# Redesigning a nanobody against ribosomal protein eL20

A lone methionine sits in a loop at the edge of this binding site, offering a flexible, greasy side chain beside a stretch of strands and helices. It belongs to our target, the large ribosomal subunit protein eL20 from a Euryarchaeota archaeon. The binder is a nanobody of 122 residues.

Target: MPMKVFRVKGTFPMGRSRKQPFEKEIAAEDEARAREILMSDLGSKHGAPRRRITIASVEEVSPAEVTSSLARAKAGIE

Starting nanobody: QVQLVESGGGLVQAGGSLRLSCAASGRTDNIYAMGWFRQAPGKERDIVAAILWASGNPYYADSVKGRFTISRDNAKNTVYLQMNSLKPEDTAVYYCNALSYHPGTGQLGGSWGQGTQVTVSS

Predicted structure:
């Protein structure tokens, strides 16, 4: 089962009326799984309820774009 | 954490060939892609080639297409760069890197090797 990398963009609530933008690359089997991972992460880290998370786009990172992901990836332990 | 060790660099005359190897060890179960970058003196580190680990689909920078071939051996967790028709402008330190993922969180992480020198003389 091949893993894919998705670039997910959107907003989540921070404070009373502020919406915080996010952009994150996530490895997952498909788009539905990537959305689930992201929503769980935002809920865990920021207390954002799922219905207040707005996902503006989910795009699979193309094979050509994997070079940017390779160049930008942080060391595993830092 | 993935550890990467490059080998195969050296001095070669223009028109010659070299084959670089990069062996991955440690937590290799979740490698998504591996790649080769290079850095010439006074220049930024640039992409040379990359390969998706599961499929073997390659990507090449325009400057090396037709001359370099990236391949991998999943059983040995090793990526290779076959470099043919070498030119003096290919002179650089060549770095292997790997993009891994955490299977539970989908988080991406990277590892870089220490580099291997390739010098192409005219």
């Amino acid at each position: 089962m091949p893993m894919k990398v998705f670039r997910v963009k959107g907003t989540f609530p921070m404070g009373r009326s502020r919406k915080q933008p996010f952009e994150k690359e996530i490895a997952a089997e498909d788009e539905a799984r990537a959305r689930e991972i992201l929503m769980s992460d935002l809920g865990s880290k920021h207390g954002a309820p799922r219905r207040r998370i707005t996902i503006a786009s989910v795009e699979e990172v193309s094979p050509a774009e994997v070079t940017s992901s390779l160049a930008r990836a942080k060391a595993g332990i830092e | 954490q993935v550890q990467l060790v490059e080998s195969g660099g050296g001095l070669v005359q223009a028109g010659g060939s070299l084959r670089l190897s990069c062996a991955a060890s440690g937590r290799t179960d979740n490698i998504y892609a591996m790649g080769w970058f290079r850095q010439a003196p006074g220049k930024e580190r640039d992409i040379v080639a990359a390969i998706l680990w599961a499929s073997g689909n390659p990507y090449y920078a325009d400057s090396v297409k037709g001359r370099f071939t990236i391949s991998r051996d999943n059983a040995k967790n090793t990526v290779y760069l076959q470099m043919n028709s070498l030119k003096p402008e290919d002179t650089a330190v060549y770095y292997c890197n790997a993009l891994s993922y955490h299977p539970g969180t989908g988080q991406l992480g990277g590892s870089w090797g220490q580099g291997t020198q390739v010098t192409v003389s005219s």

Every structure and every effect on binding described here comes from computer modelling, and none is measured. Residues are numbered sequentially along each chain, without an antibody numbering scheme.

At the start, the nanobody's CDR3 loop reaches the target's Met3 and its strand residues Val5, Glu25 and Ala27. CDR2 and part of the framework lie along the target's helical stretch from Pro63 to Ala75, and CDR1 bridges the two regions. Each variant changes the nanobody and is compared with the working design, the best one so far.

1. Y101L and L108Y, both in CDR3, sharply decrease predicted affinity. In the starting design, Tyr101 rests against the target's Met3 and Ala27, and Leu108 against its Val5 and Glu25. The variant has no reliable binding pose. A tyrosine may be too bulky at 108, but the two changes cannot be separated.

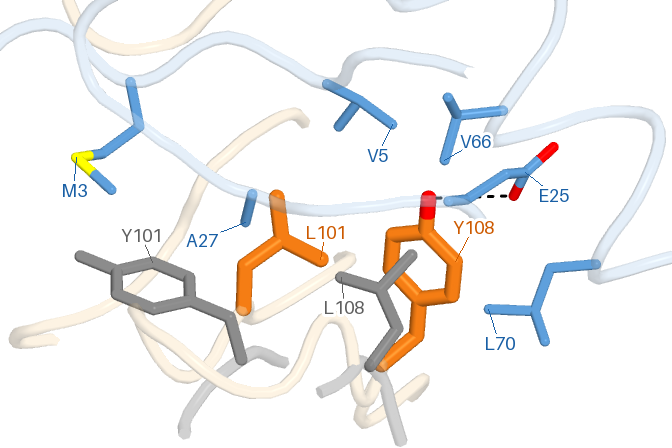
L108Y and Y101L near the target's Met3, Val5, Glu25 and Ala27, with old side chains in gray, new ones in orange and target residues in blue. Dashes in these pictures mark polar contacts in a single prediction; the text goes by what most predictions agree on, which may be fewer bonds.

2. With Y59W and Y101W, predicted affinity decreases steeply. Tyr59 in CDR2 lies on the target's Ala64 and Thr67, while Tyr101 covers Met3 and Ala27. Tryptophan keeps both positions aromatic but needs more room, which may be why the model cannot place this variant with confidence.

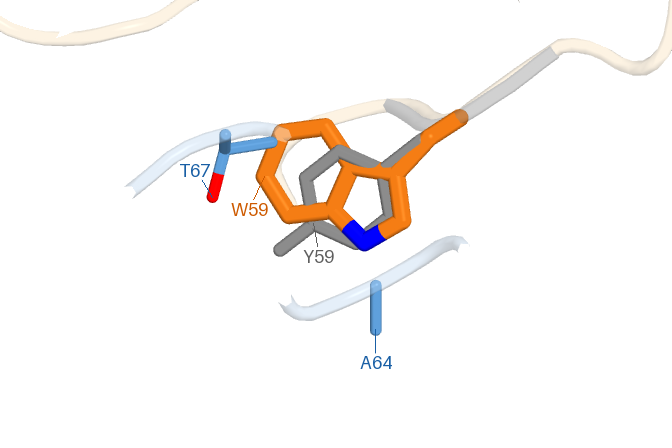
Y59W beside the target's Ala64 and Thr67, with the variant laid onto the earlier design's pose.

3. Combining Y59F, G106A and G110D brings a large decrease in predicted affinity. Both CDR3 glycines make backbone hydrogen bonds, Gly106 to the target's Ala27 and Gly110 to its Lys74 and Gly76. Added side chains could disturb these close approaches, and Tyr59 also loses its hydroxyl. No dependable pose remains to show which matters.

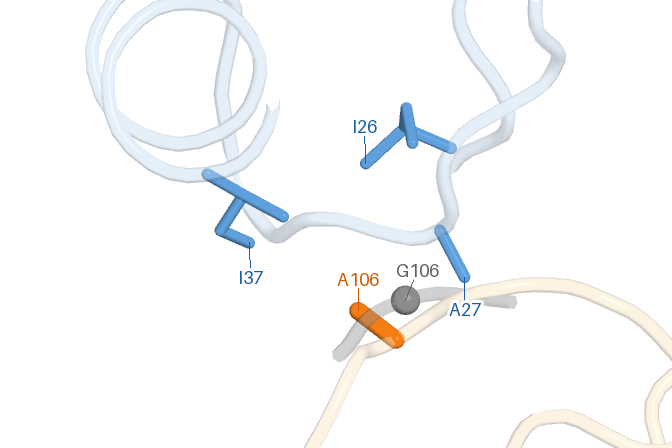
G106A near the target's Ile26, Ala27 and Ile37.

4. L99I and L108I increase predicted affinity. The nanobody shifts, and CDR3 position 99 trades the target's Ser69 and Leu70 for Ala71. Ile108 keeps Val5 and Glu25 while adding Ala27 and Lys74. In the framework, Phe37 meets the target's Ser68, Glu44 forms a salt bridge with its Arg72, and the Arg45 backbone hydrogen-bonds to that same arginine. Isoleucine branches closer to the backbone than leucine, and that shape may seat the loop better. This becomes the working design.

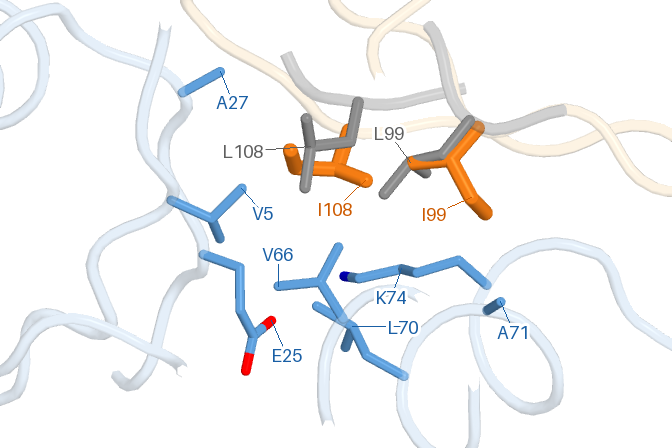
L108I and L99I among the target's Val5, Glu25, Ala27, Ala71 and Lys74.

5. A33F, L52F and Y59N together decrease predicted affinity by a wide margin. Ala33 in CDR1 only grazes the target's Thr67, while in CDR2, Leu52 leans on Pro63 and Tyr59 on Pro63 and Ala64. Adding two rings here while removing another plausibly spoils the fit to the helix, and the pose becomes uncertain.

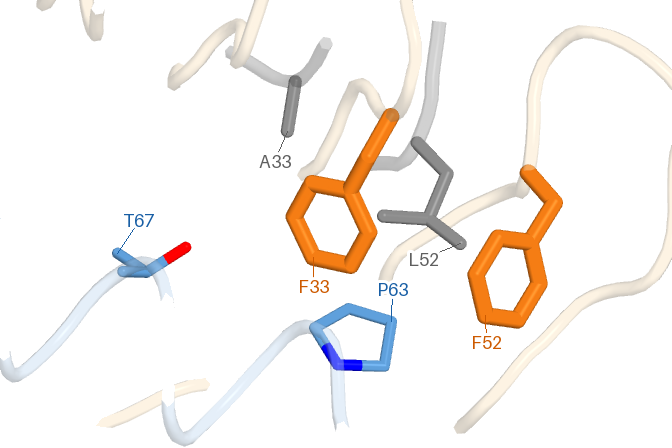
L52F and A33F beside the target's Pro63 and Thr67.

6. Predicted affinity decreases with A33L, S100T and I108L. Leu33 gains a real hold on the target's Pro63 and Thr67, but Leu108 retreats to Val5 and Glu25, giving up Ala27 and Lys74. Position 100 stays clear of the target. The framework also loses the contacts of Ile47 with Ser68 and Trp112 with Ala75, so local gains may be outweighed by losses elsewhere.

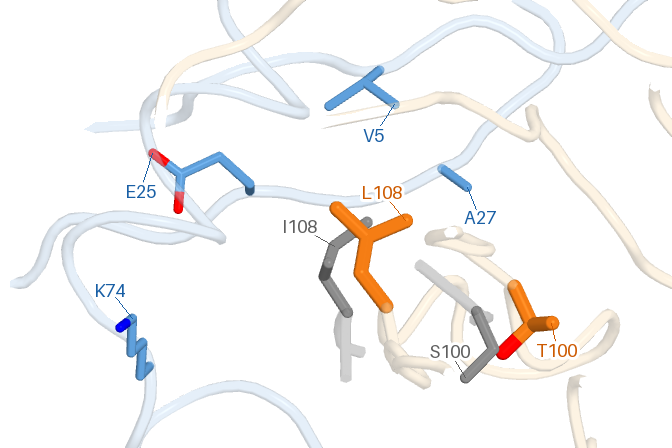
I108L and S100T, with the target's Val5, Glu25, Ala27 and Lys74.

7. The pair L52T and T105L produces a steep decrease in predicted affinity. Thr52 still touches the target's Pro63, and CDR3 position 105, which brushed Ile26 and Ile37, now brushes only Ile37. The wider effect looks more telling: the nanobody shifts, both its bonds to Arg72 disappear, and Tyr59 slips off Pro63.

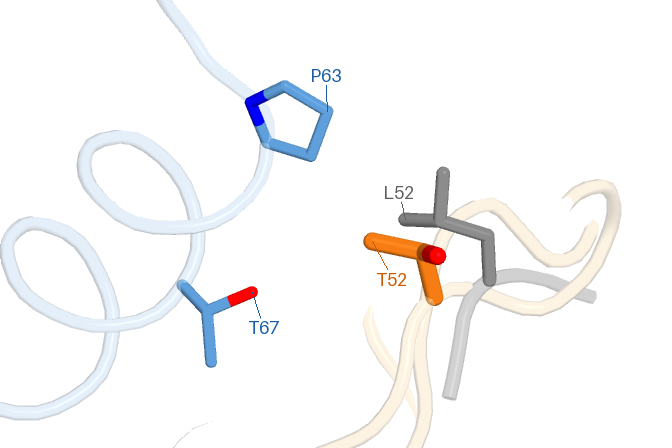
L52T next to the target's Pro63 and Thr67.

8. N97D and T105S, two modest substitutions in CDR3, decrease predicted affinity greatly. Asn97 skims the target's Ala71 and Ala75, whereas Asp97 makes no lasting contact. Ser105 brushes Ile26 and Ile37 just as threonine does. Ile99 moves from Ala71 to Thr67 and Leu70, and the Arg45 hydrogen bond to Arg72 goes. A charge near those alanines may be costly, though the local contacts explain little.

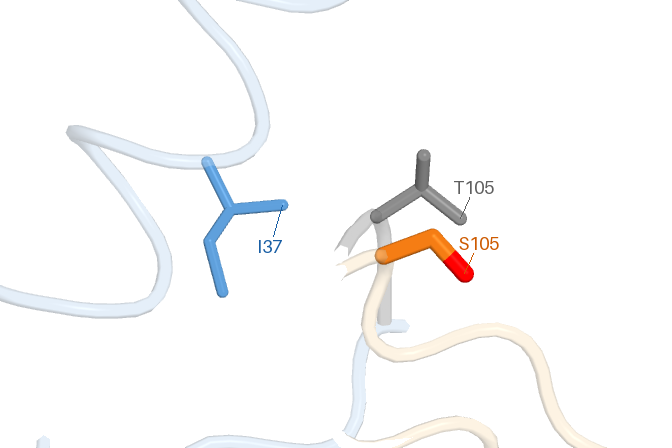
T105S near the target's Ile37.

9. When A33L, I99L and H102D are combined, predicted affinity decreases sharply. Leu33 again reaches the target's Pro63 and Thr67, Leu99 exchanges Ala71 for Val66, Thr67 and Leu70, and position 102 stays off the target. Meanwhile Tyr32 loses Val66, Ile47 loses Ser68 and Ala50 loses Thr67. Both Leu33 variants lose the Ile47 contact, hinting that bulk at 33 disturbs the seating on the helix.

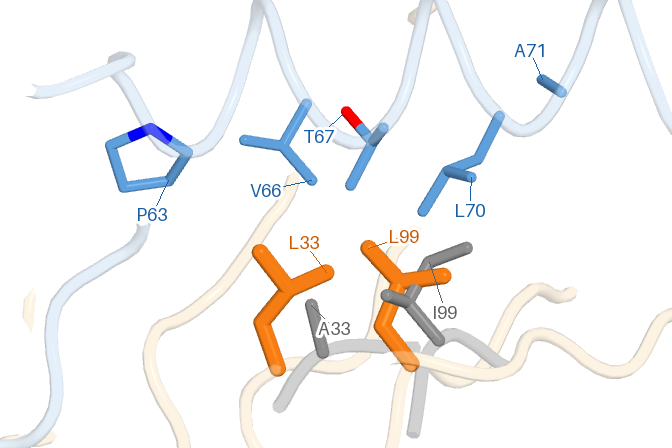
I99L and A33L along the target's Pro63, Val66, Thr67, Leu70 and Ala71.

10. Y59F with I108E gives a large decrease in predicted affinity and no trustworthy pose. Phenylalanine keeps the ring that lies on the target's Pro63 and Ala64, dropping only the hydroxyl. Glutamate is the more drastic change: it could in principle pair with the target's Lys74, but it brings a negative charge close to Glu25 and the nonpolar Val5.

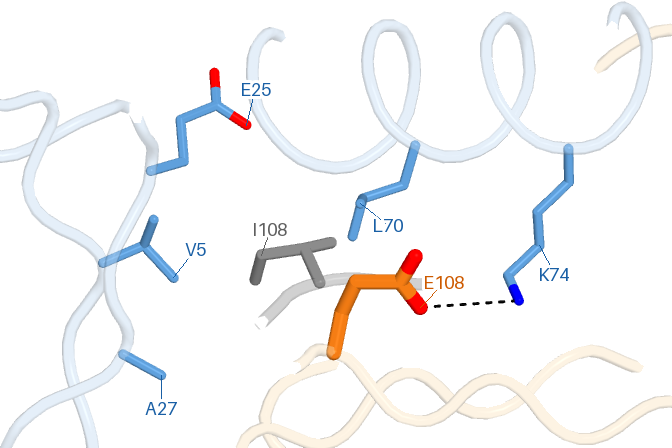
I108E among the target's Val5, Glu25, Ala27 and Lys74.

11. G109Y and G110V in CDR3 increase predicted affinity. Gly110 makes only glancing contact with the target's Lys74 and Ala75, whereas Val110 settles against Ala71 and Lys74, whose long hydrocarbon stem can suit a nonpolar neighbour. Ile99 also gains Val66 and Thr67. Position 109 has no stable target contact before or after, although replacing glycines may stiffen the loop. Both changes join the working design.

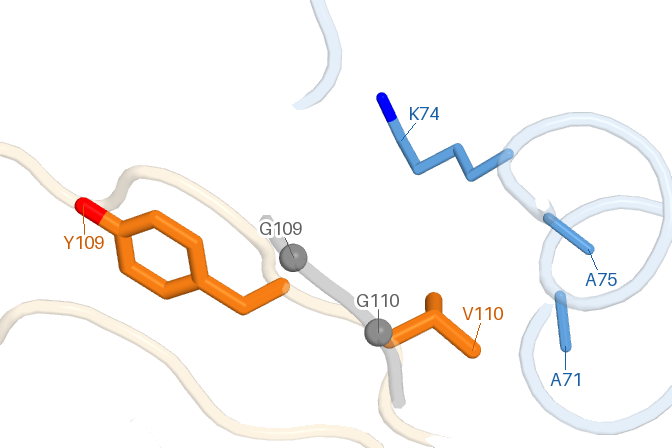
G110V and G109Y, with the target's Ala71, Lys74 and Ala75.

12. Y32F, Y59F and I99D decrease predicted affinity heavily. The tyrosines lose their hydroxyls, Tyr32 beside the target's Val5 and Val66, and Tyr59 beside Pro63 and Ala64. Aspartate replaces an isoleucine nestled against Val66, Thr67 and Ala71. Burying a charge there is a likely penalty, but the pose is too uncertain to confirm it.

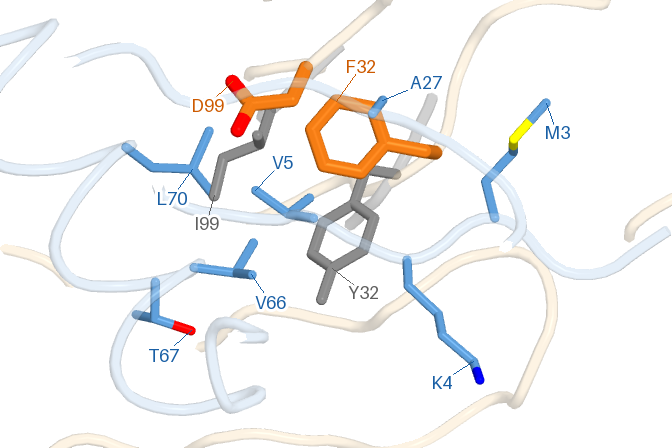
I99D and Y32F near the target's Val5, Val66 and Thr67.

13. A steep decrease in predicted affinity follows Y59W, I99S and I108V. Serine and valine shrink the side chains covering the target's helix at Val66, Thr67 and Ala71 and its strands at Val5 and Glu25. Tryptophan adds bulk by Pro63 and Ala64. The model finds no convincing placement, perhaps because gaps and crowding arrive together.

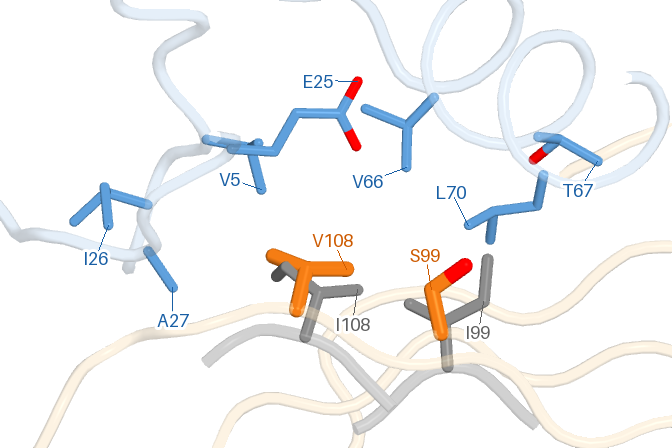
I108V and I99S near the target's Val5, Glu25, Val66 and Thr67.

14. Under Y32F and I108F, predicted affinity again decreases sharply, with no settled pose. Ile108 fits against the target's Val5, Glu25 and Lys74, where a rigid ring may be awkward, as tyrosine may be in variant 1. The loss of Tyr32's hydroxyl near Val5 and Val66 could contribute too.

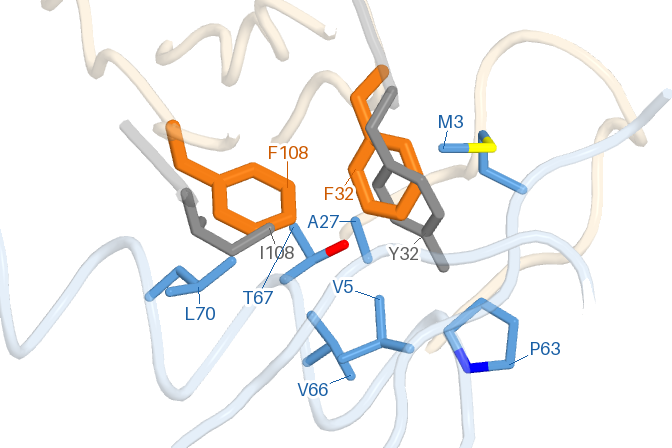
I108F and Y32F around the target's Val5, Ala27 and Val66.

15. I99L and Y101L leave predicted affinity about the same. Leu99 keeps the target's Val66, Thr67 and Ala71, and Leu101 keeps Met3 and Ala27 while adding Val5. The nanobody's Pro103 picks up Met3, and Tyr32 lets go of Val5. Position 101 seems to manage without a ring, which points suspicion at L108Y in variant 1, though the background differs. The working design stays as it is.

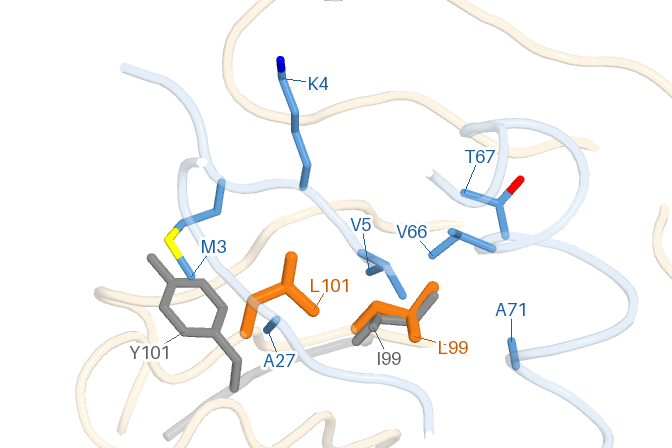
I99L and Y101L with the target's Met3, Val5, Ala27, Val66, Thr67 and Ala71.

16. Y32K and Y59R cause a large decrease in predicted affinity. The tyrosines face nonpolar target residues, Val5 and Val66 for Tyr32, and Pro63 and Ala64 for Tyr59. None of these can balance a positive charge, which may explain why no reliable pose emerges.

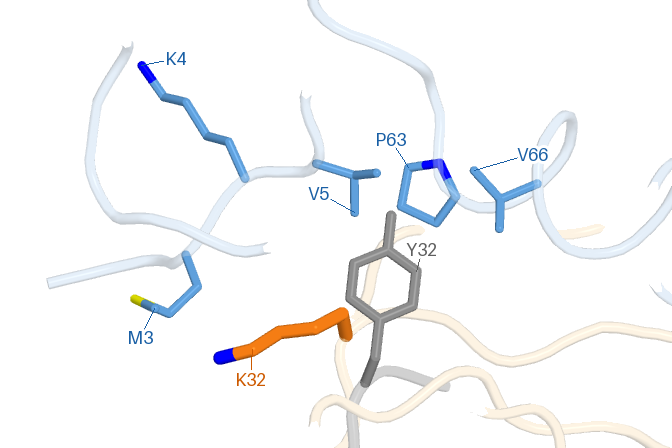
Y32K near the target's Lys4, Val5, Pro63 and Val66.

17. Predicted affinity decreases steeply for Y32W with Y101K. Tryptophan enlarges the ring lying on the target's Val5 and Val66, and lysine brings a charge to the greasy patch of Met3 and Ala27. Either could be disruptive, and the model cannot place the nanobody securely enough to tell.

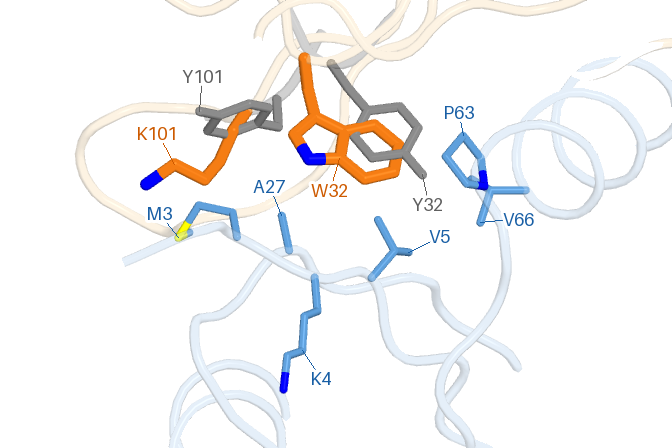
Y32W and Y101K around the target's Met3, Val5, Ala27 and Val66.

18. Y32I, A33W and Y59L decrease predicted affinity by a long way. Ile32 loses tyrosine's hold on the target's Val5 and Val66, keeping only light contacts. Trp33 moves onto Pro63 and Ala64, where Tyr59 used to sit, and Leu59 comes away from the target. The nanobody shifts, separating Ile47 from Ser68, Ala50 from Thr67 and Val110 from Ala71. Bulk at 33 again accompanies a disturbed helix interface.

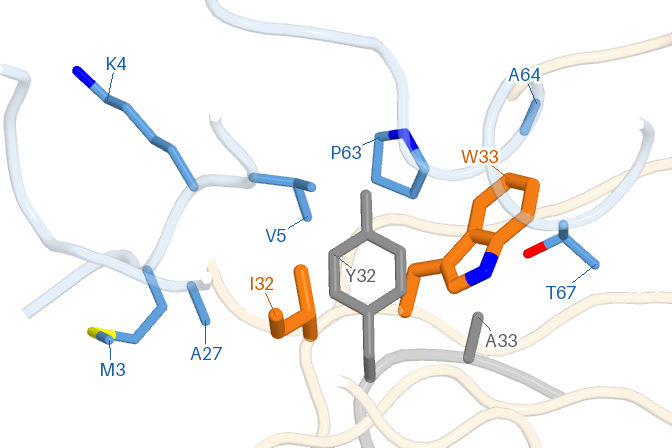
Y32I and A33W near the target's Met3, Val5, Pro63, Ala64 and Thr67.

19. With D29S, Y101M and H102N, predicted affinity increases. Met101 keeps the target's Ala27 but releases Met3, which Pro103 now covers, and Tyr32 loses Val5. Positions 29 and 102 have no lasting target contact before or after. Similar rearrangements bring no gain in variant 15, so the contacts do not explain this one. All three changes are carried forward.

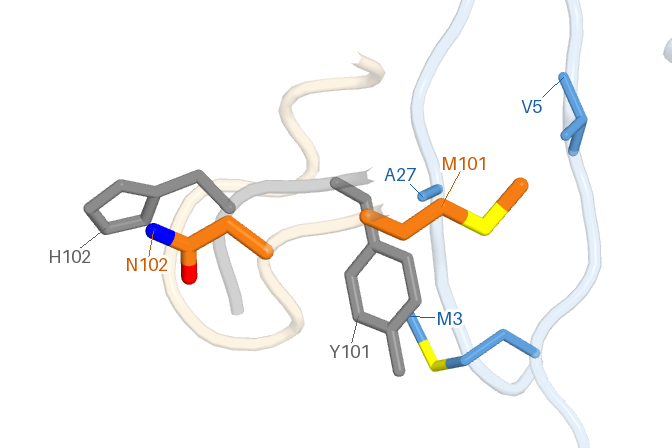
Y101M and H102N, with the target's Met3, Val5 and Ala27.

Variant 19 is the best design overall, carrying D29S, L99I, Y101M, H102N, L108I, G109Y and G110V. Its predicted affinity is far above that of the starting nanobody, and its interface is modelled with confidence.

Final nanobody: QVQLVESGGGLVQAGGSLRLSCAASGRTSNIYAMGWFRQAPGKERDIVAAILWASGNPYYADSVKGRFTISRDNAKNTVYLQMNSLKPEDTAVYYCNAISMNPGTGQIYVSWGQGTQVTVSS

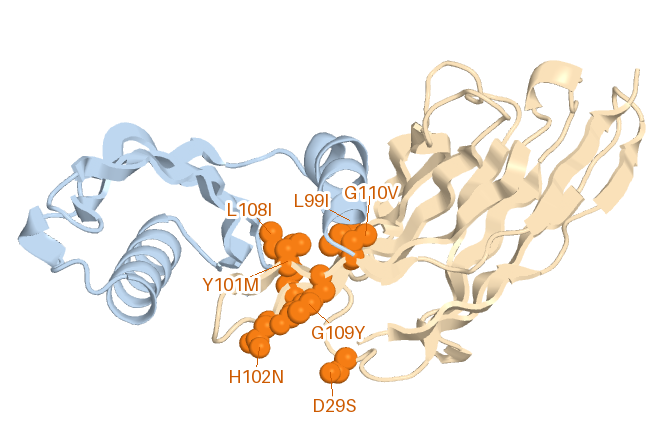
The final complex, with the target in pale blue, the nanobody in pale orange and side chains that differ from the start as orange spheres.

For this target, the predictions favor nonpolar, non-aromatic side chains at the main CDR3 contacts. That means isoleucine or leucine at 99 against Val66, Thr67 and Ala71, isoleucine at 108 against Val5, Glu25 and Lys74, and valine at 110 against Ala71. Position 101, over Ala27, accommodates methionine, leucine or tyrosine. Pro103 covers Met3, while the backbones of Gly104 and Gly106 hydrogen-bond to the target's Arg33 and Ala27.

Along the helix, the predictions favor keeping Tyr32 on Val66, Leu52 and Tyr59 by Pro63, and a small Ala33. The framework contributes too, with Phe37 and Ile47 on Ser68, Trp112 on Ala75, and the acidic Glu44 and Asp46 paired with the target's Arg72.

The changes to avoid are charges on the nonpolar patches, rings at 108, bulk at 33 and replacements for Tyr32 or Tyr59. Each appears only alongside other changes, so these cautions are inferences from the pattern of predictions.